Scientist: The target is the anaerobic ribonucleoside-triphosphate reductase-activating protein from Escherichia coli O157:H7.

Target sequence: MNYHQYYPVDIVNGPGTRCTLFVSGCVHECPGCYNKSTWRVNSGQPFTKAMEDQIINDLNDTRIKRQGISLSGGDPLHPQNVPDILKLVQRIRAECPGKDIWVWTGYKLDELNAAQMQVVDLINVLVDGKFVQDLKDPSLIWRGSSNQVVHHLR

Starting minibinder sequence: QNIFYTKEFQEALIEMLLYYKSKKDSGEITEKELSEIIKKFLNRLAKKIGDISKLEKFVYKVLYDGKFIN

Co-folded model of the target and the binder:
Amino acid sequence: MNYHQYYPVDIVNGPGTRCTLFVSGCVHECPGCYNKSTWRVNSGQPFTKAMEDQIINDLNDTRIKRQGISLSGGDPLHPQNVPDILKLVQRIRAECPGKDIWVWTGYKLDELNAAQMQVVDLINVLVDGKFVQDLKDPSLIWRGSSNQVVHHLR
Amino acid sequence: QNIFYTKEFQEALIEMLLYYKSKKDSGEITEKELSEIIKKFLNRLAKKIGDISKLEKFVYKVLYDGKFIN
């Protein structure tokens, strides 16, 4: 998979202080989405082993404690992203105890396939649903439009 | 209701700013690199909430005036 941006310290995309990864690739192409540059799966830069190692290292860094990781951007559950995302979340569970995992997806929880659900079974929070401009509500926490749901899975 | 104006957010913001300031003071990053990190952060925040003039003033006050309370 590719990614557009990694923020080793982020306070705007989920609770507490986080690592935040903005992946490339989105099939939803939502009107009003502010991540339009991330829609192409081949945009951005390769998600290398070195990038994965950096994330693990940052999540375990005691100089500034992260609560966890936020996976957003395009769609982390895009079928082309799922293999790399699954490997990443598995490694976080094995090597980063006590860190939470938040995922934003344009899919709905009830439409996810078995491969996507392998990822969902390992995360704490799924924010599902497409951003819908007509349902935009700035008062919403961690979601942009009222059709989206914050699922606290574990 | 806007999480970007809560006490919890403000405390996380101060911790993040002091972390990057410490990296600049130790020489891990340059003043130019710190400035780019801060500009990128403020730009992301503006995209989420629009007018950030109060938060921007607070950010530079924490970094350059040594004050940690708004």

Colleague: All the structures and outcomes we discuss are computed predictions, unverified by measurement.

Scientist: The first round changes binder Lys48 to Ser. Does it outperform the starting design at binding?

Colleague: No, it is predicted to underperform by a wide margin. Lys48, in the second helix, lies against target Val12 and hydrogen bonds to target Asn13. With Ser, the binder has no reliable placement, perhaps because this position needs a long side chain. The starting design remains the parent, the best so far, on which mutations are made.

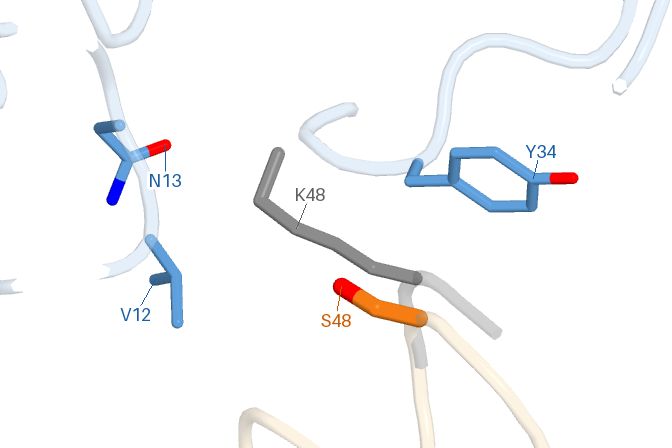
Binder Lys48 to Ser, with the old side chain gray, the new one orange, and target Val12, Asn13 and Tyr34 blue. Throughout, dashed lines are the polar contacts of just the one model drawn; the text follows the consensus of the predictions, so the two can differ.

Scientist: Do binder Ala12 to Asn, Lys39 to Arg and Lys40 to Asp leave affinity intact?

Colleague: Predicted affinity actually rises greatly, and this becomes the parent. In the first helix, Ala12 rested on target Ile11, while Asn grazes target Ile11, Gly16 and Thr17. In the second, position 39 stays out of contact, but Asp40, unlike Lys, packs against target Tyr7 and hydrogen bonds to it. Binder Arg44 gains a hydrogen bond there too. Engaging that tyrosine plausibly helps, though no mutation is isolated.

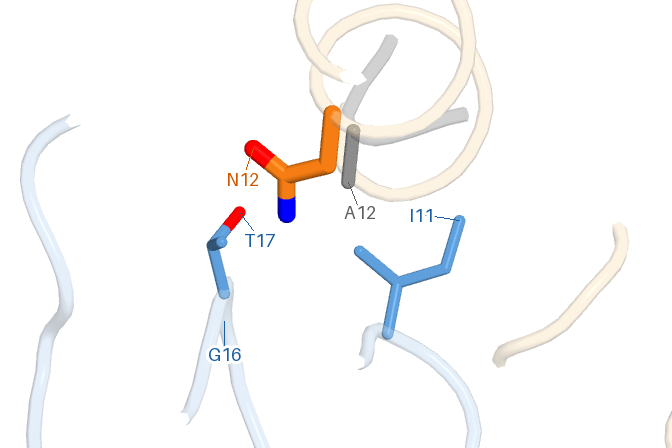
Binder Ala12 to Asn, with target Ile11, Gly16 and Thr17.

Scientist: In what direction, if any, would binder Gln1 to Ile, Glu15 to Met and Phe41 to Leu move binding?

Colleague: Predicted binding stays about level, so the parent stands. Ile1 newly brushes target Ile141, Met15 loosens the contact with target Ile64, and Leu41 keeps target Ile11 but lets go of Val12. Binder Lys48 loses its hydrogen bond to target Asn13, which suggests that bond is dispensable.

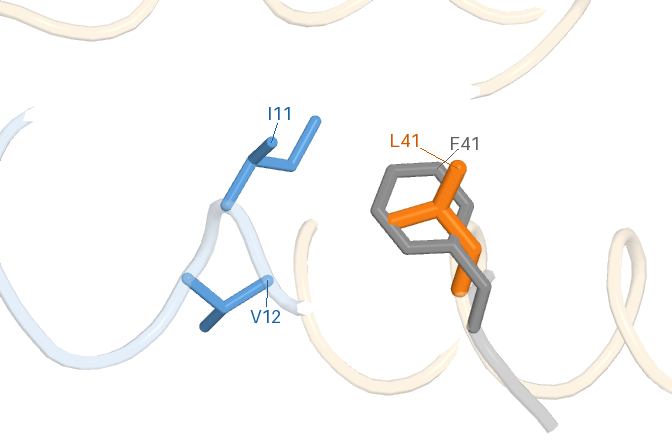
Binder Phe41 to Leu, with target Ile11 and Val12.

Scientist: Tell me if binder Ile3 to Phe, Phe4 to Leu and Tyr20 to Leu compromise binding.

Colleague: Yes, modelled binding is weaker, and they are dropped. In the opening loop, Phe3 keeps target Trp142 but trades Ile141 for Val12. The leucines lose the contacts that Phe4 made with target Val12 and Tyr20 with target Val9, and binder Asp40 disengages from target Tyr7. Leucine may lack the reach of those rings, but the causes can't be separated.

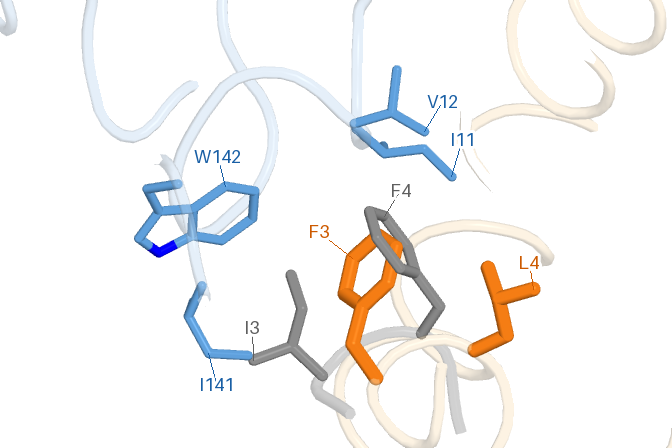
Binder Ile3 to Phe and Phe4 to Leu, with target Ile11, Val12, Ile141 and Trp142.

Scientist: Does a binder with Ile3 to Met, Arg44 to Val and Lys48 to Arg outperform the parent?

Colleague: No, they are predicted to perform alike, so we keep the parent. Met3 leaves target Ile141 and Trp142. Val44 touches target Val12, giving up arginine's contacts with target Tyr7 and salt bridge to target Asp10. Arg48 hydrogen bonds to the target's Val12 backbone instead of Asn13, and reaches Trp142. The whole binder shifts, picking up target Pro8 while binder Glu28 loses its salt bridge to target Arg63. The gains may offset the losses.

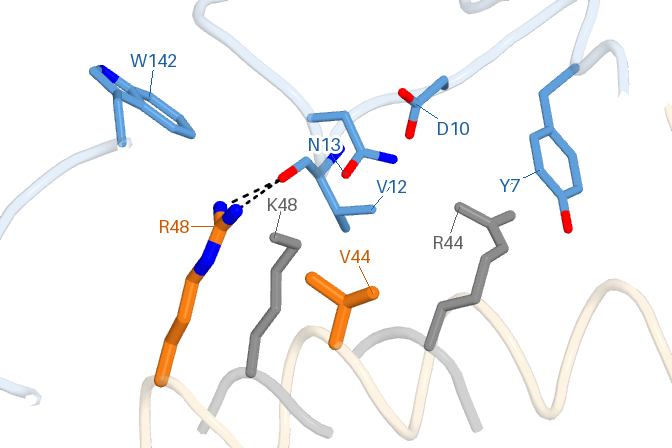
Binder Arg44 to Val and Lys48 to Arg, with target Tyr7, Asp10, Val12, Asn13 and Trp142.

Scientist: Is affinity intact after binder Ile3 to Met, Glu15 to Leu and Glu28 to Val?

Colleague: No, computed affinity drops sharply, and the parent stays. Met3 holds target Ile141 and Trp142 this time, but Leu15 loses target Ile64, and Val28, in a loop, cannot form the salt bridge to target Arg63. New hydrogen bonds from binder Gln1 to the target backbone don't compensate. Removing negative charge near that arginine may hurt, although the previous round lost the bridge without an overall cost.

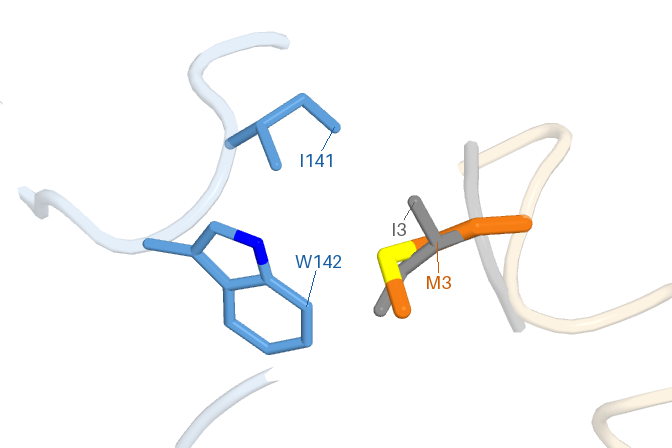
Binder Ile3 to Met, with target Ile141 and Trp142.

Scientist: Which way, if any, would binder Phe4 to Leu, Tyr5 to Gln and Glu15 to Lys move binding?

Colleague: Far downward in the prediction, so none is kept. Leu4 leaves target Val12 and only skims Ile11, while position 5 stays out of contact. Lys15 still lies against target Ile64, but binder Glu28 loses its bridge and binder Lys48 its hydrogen bond. Binder Asn12 gains contacts to no avail. A positive charge at position 15 may be unwelcome near target Arg63.

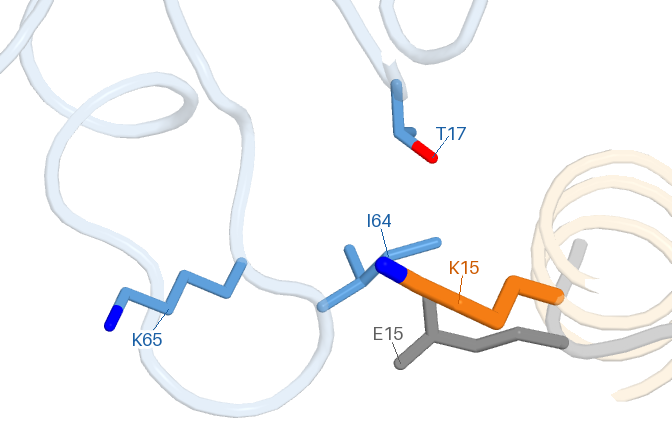
Binder Glu15 to Lys, with target Thr17, Ile64 and Lys65.

Scientist: Tell me if binder Tyr19 to Ile compromises binding.

Colleague: Yes, predicted binding is severely compromised, and the parent is retained. From the first helix, Tyr19 spans target Val9 and Ile64. With Ile, no dependable bound arrangement emerges. A shorter, branched side chain probably cannot cover that hydrophobic surface as the ring does.

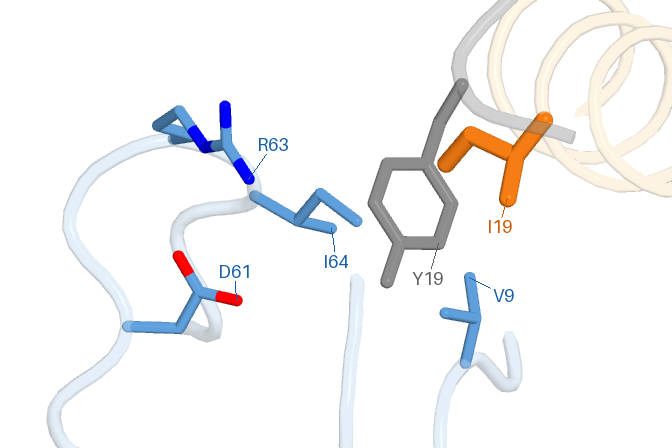
Binder Tyr19 to Ile, with target Val9, Asp61, Arg63 and Ile64.

Scientist: Does a binder with Met16 to Phe, Lys23 to Met and Leu55 to Ile outperform the parent?

Colleague: Yes, it is expected to bind better and becomes the parent. Phe16, in the first helix, covers target Val9 and Ile11 as Met did. Position 23 in that helix and position 55 in the third have no lasting target contact before or after. A rigid ring may suit the hydrophobic patch, but no new contact explains the gain, and any of these mutations could contribute.

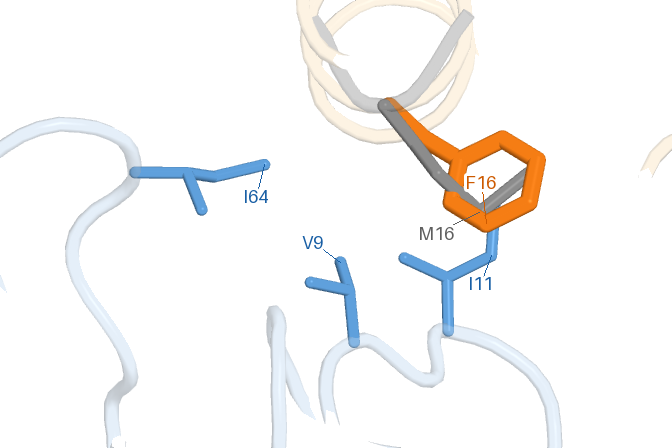
Binder Met16 to Phe, with target Val9, Ile11 and Ile64.

Scientist: Do binder Tyr19 to Val, Phe41 to Trp and Arg44 to Trp leave affinity intact?

Colleague: No, predicted affinity falls steeply, and they are discarded. In the parent, Tyr19 meets target Val9, Arg63 and Ile64, Phe41 meets target Ile11 and Val12, and Arg44 meets target Tyr7 and Asp10. The variant cannot be placed with confidence. Losing the Tyr19 ring might suffice, given the Ile result, and the bulky tryptophans may add crowding.

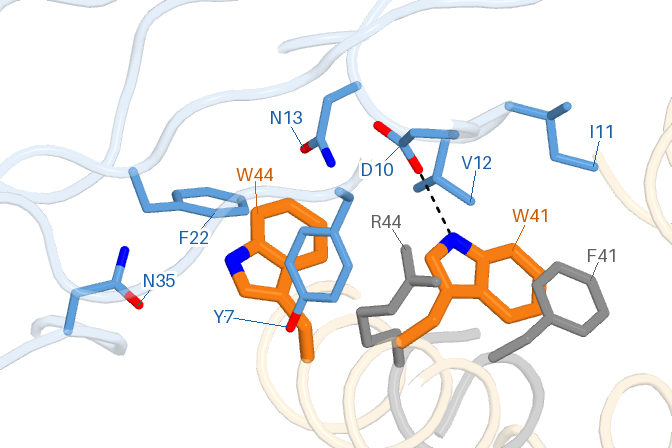
Binder Arg44 to Trp and Phe41 to Trp, with target residues including Tyr7, Asp10, Ile11 and Val12.

Scientist: Where, if anywhere, would binder Gln1 to Met, Asp40 to Leu and Arg44 to Leu take binding?

Colleague: Far downward, as modelled, so the parent stands. Gln1 only grazed target Ser139 and Ile141, but Asp40 hydrogen bonded to target Tyr7 and Arg44 paired with target Asp10. Leucine side chains can do neither, and the binder's placement becomes uncertain. Stripping both polar groups from this face is a plausible cause.

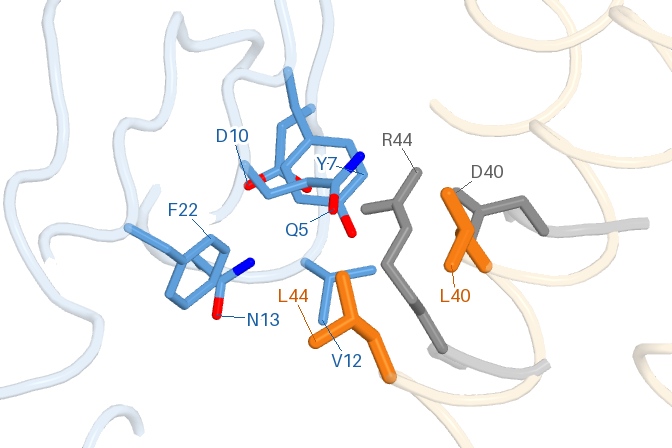
Binder Arg44 to Leu and Asp40 to Leu, with target residues including Tyr7, Asp10 and Val12.

Scientist: Tell me if binder Asn12 to Ala, Glu15 to Lys and Asp40 to Lys compromise binding.

Colleague: Yes, computed binding suffers badly, and none carries forward. Position 12 moves from target Gly16 back to Ile11, Lys15 scarcely reaches target Ile64, and Lys40 loses target Tyr7. Binder Ile3 also releases target Ile141 and Trp142. This undoes part of the second round and repeats the charge reversal at position 15, and either could matter.

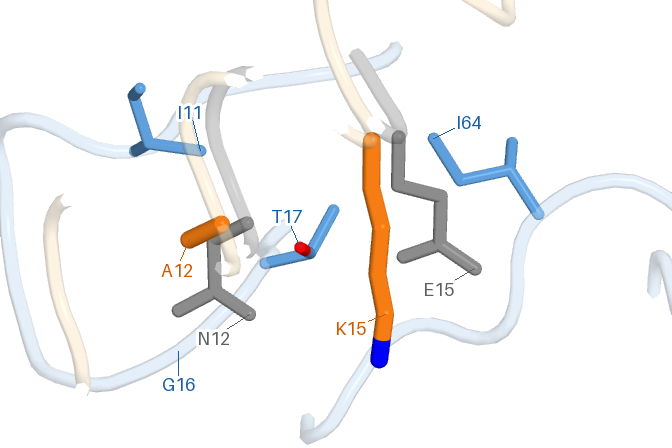
Binder Asn12 to Ala and Glu15 to Lys, with target Ile11, Gly16, Thr17 and Ile64.

Scientist: Does the binder with Ile3 to Pro outperform the parent?

Colleague: Yes, it is predicted to bind better, making it the new parent. Pro3 sits against target Ile141 and Trp142 just as Ile did, and binder Phe4 regains target Val12, a contact that lapsed in the ninth round. Proline restricts the backbone, so it may hold the loop in a shape that serves both positions.

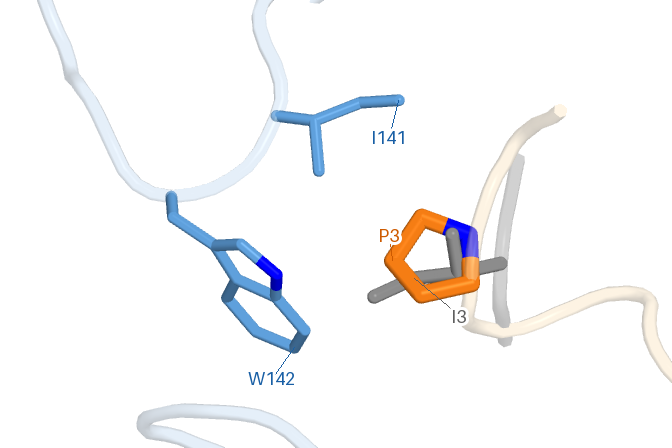
Binder Ile3 to Pro, with target Ile141 and Trp142.

Scientist: Do binder Glu15 to Asp, Ser22 to Asp and Glu36 to Ser leave affinity intact?

Colleague: Yes, expected affinity is about the same, and the parent is unchanged. The shorter Asp15 keeps the charge but only brushes target Ile64, and binder Asn12 slips off target Gly16. Helical positions 22 and 36 make no persistent target contact either way. Close packing at position 15 seems unnecessary.

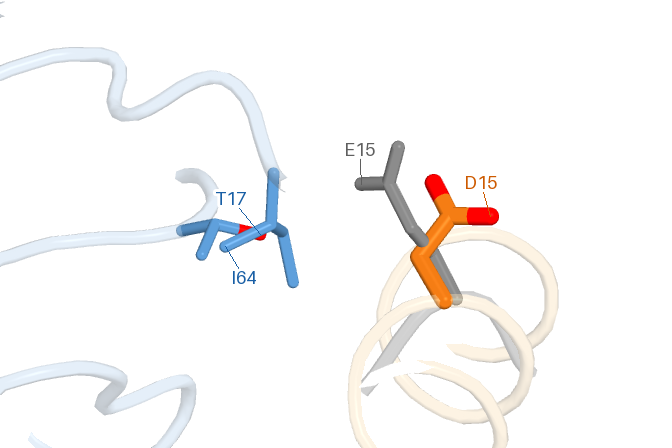
Binder Glu15 to Asp, with target Thr17 and Ile64.

Scientist: In what direction, if any, would binder Leu13 to Val, Phe16 to Tyr and Asp40 to Ile move binding?

Colleague: Downward, by prediction, so we stay with the parent. Val13 still meets target Ile11, and Tyr16 still covers target Val9 and Ile11. Ile40 loses target Tyr7, and binder Arg44 and Lys48 come off target Val12, though Lys48 gains a hydrogen bond to target Asn13. The cost could come from removing Asp, shrinking Leu, or putting a hydroxyl by a hydrophobic patch.

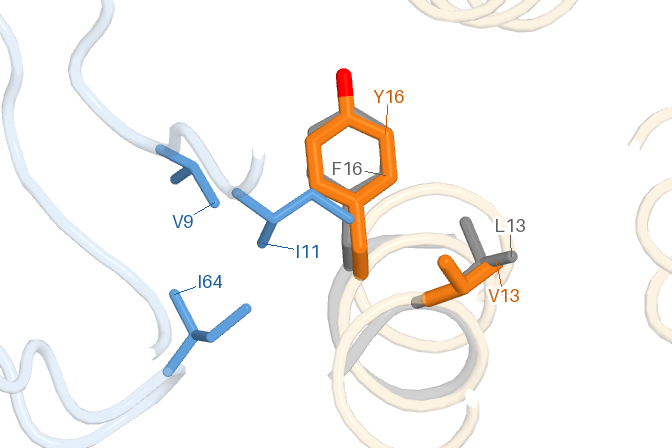
Binder Phe16 to Tyr and Leu13 to Val, with target Val9, Ile11 and Ile64.

Scientist: Tell me if binder Glu15 to Asp, Glu31 to Lys and Phe41 to Leu compromise binding.

Colleague: No, modelled binding is about unchanged, and the parent stays. Asp15 again loosens on target Ile64, and position 31, in the second helix, remains out of contact. Leu41 keeps target Ile11 and loses Val12, which binder Leu45 picks up, perhaps compensating. Binder Asp40 also parts from target Tyr7, so that contact appears not to be essential in every setting.

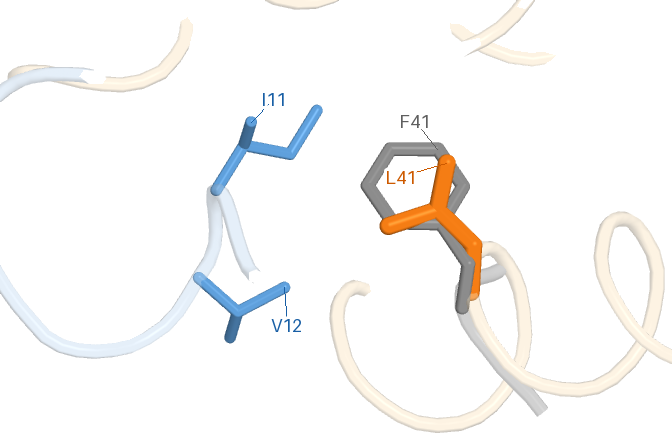
Binder Phe41 to Leu, with target Ile11 and Val12.

Scientist: Which design is best overall?

Colleague: The one carrying Ile3 to Pro, Ala12 to Asn, Met16 to Phe, Lys23 to Met, Lys39 to Arg, Lys40 to Asp and Leu55 to Ile. It is predicted to bind far better than the start, with a confidently modelled interface.

Final sequence: QNPFYTKEFQENLIEFLLYYKSMKDSGEITEKELSEIIRDFLNRLAKKIGDISKIEKFVYKVLYDGKFIN

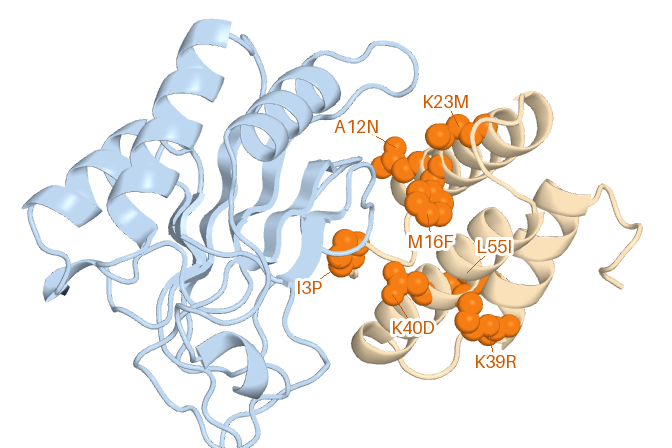
The whole final complex, with the target pale blue, the binder pale orange, and side chains that differ from the start as orange spheres.

Scientist: What does this target want from a binder?

Colleague: The predictions favor hydrophobic cover for the target loop bearing Val9, Ile11 and Val12, supplied by binder Phe4, Phe9, Leu13, Phe16, Tyr19, Tyr20 and Phe41, with Leu tolerated at 41. Single mutations give the clearest guidance for the binder: keep the Tyr19 ring across target Val9 and Ile64, put Pro3 against target Ile141 and Trp142, and keep a long side chain such as Lys48 beside target Val12.

Grouped mutations suggest, less firmly, a polar rim on the binder: Asn12 by target Gly16, Asp40 by target Tyr7, Arg44 by target Asp10, and acidic residues at 15 and 28 near target Ile64 and Arg63. There is some latitude, since binder Met15 is tolerated in one combination, and Val44 in another that includes Arg48.

The predictions argue against Ser at binder position 48 and shorter branched residues at 19. Leu at 4 or 20, Lys or Leu at 15, Val at 28, replacement of Asp40, and paired tryptophans at 41 and 44 also warrant caution, although each appears only alongside other mutations.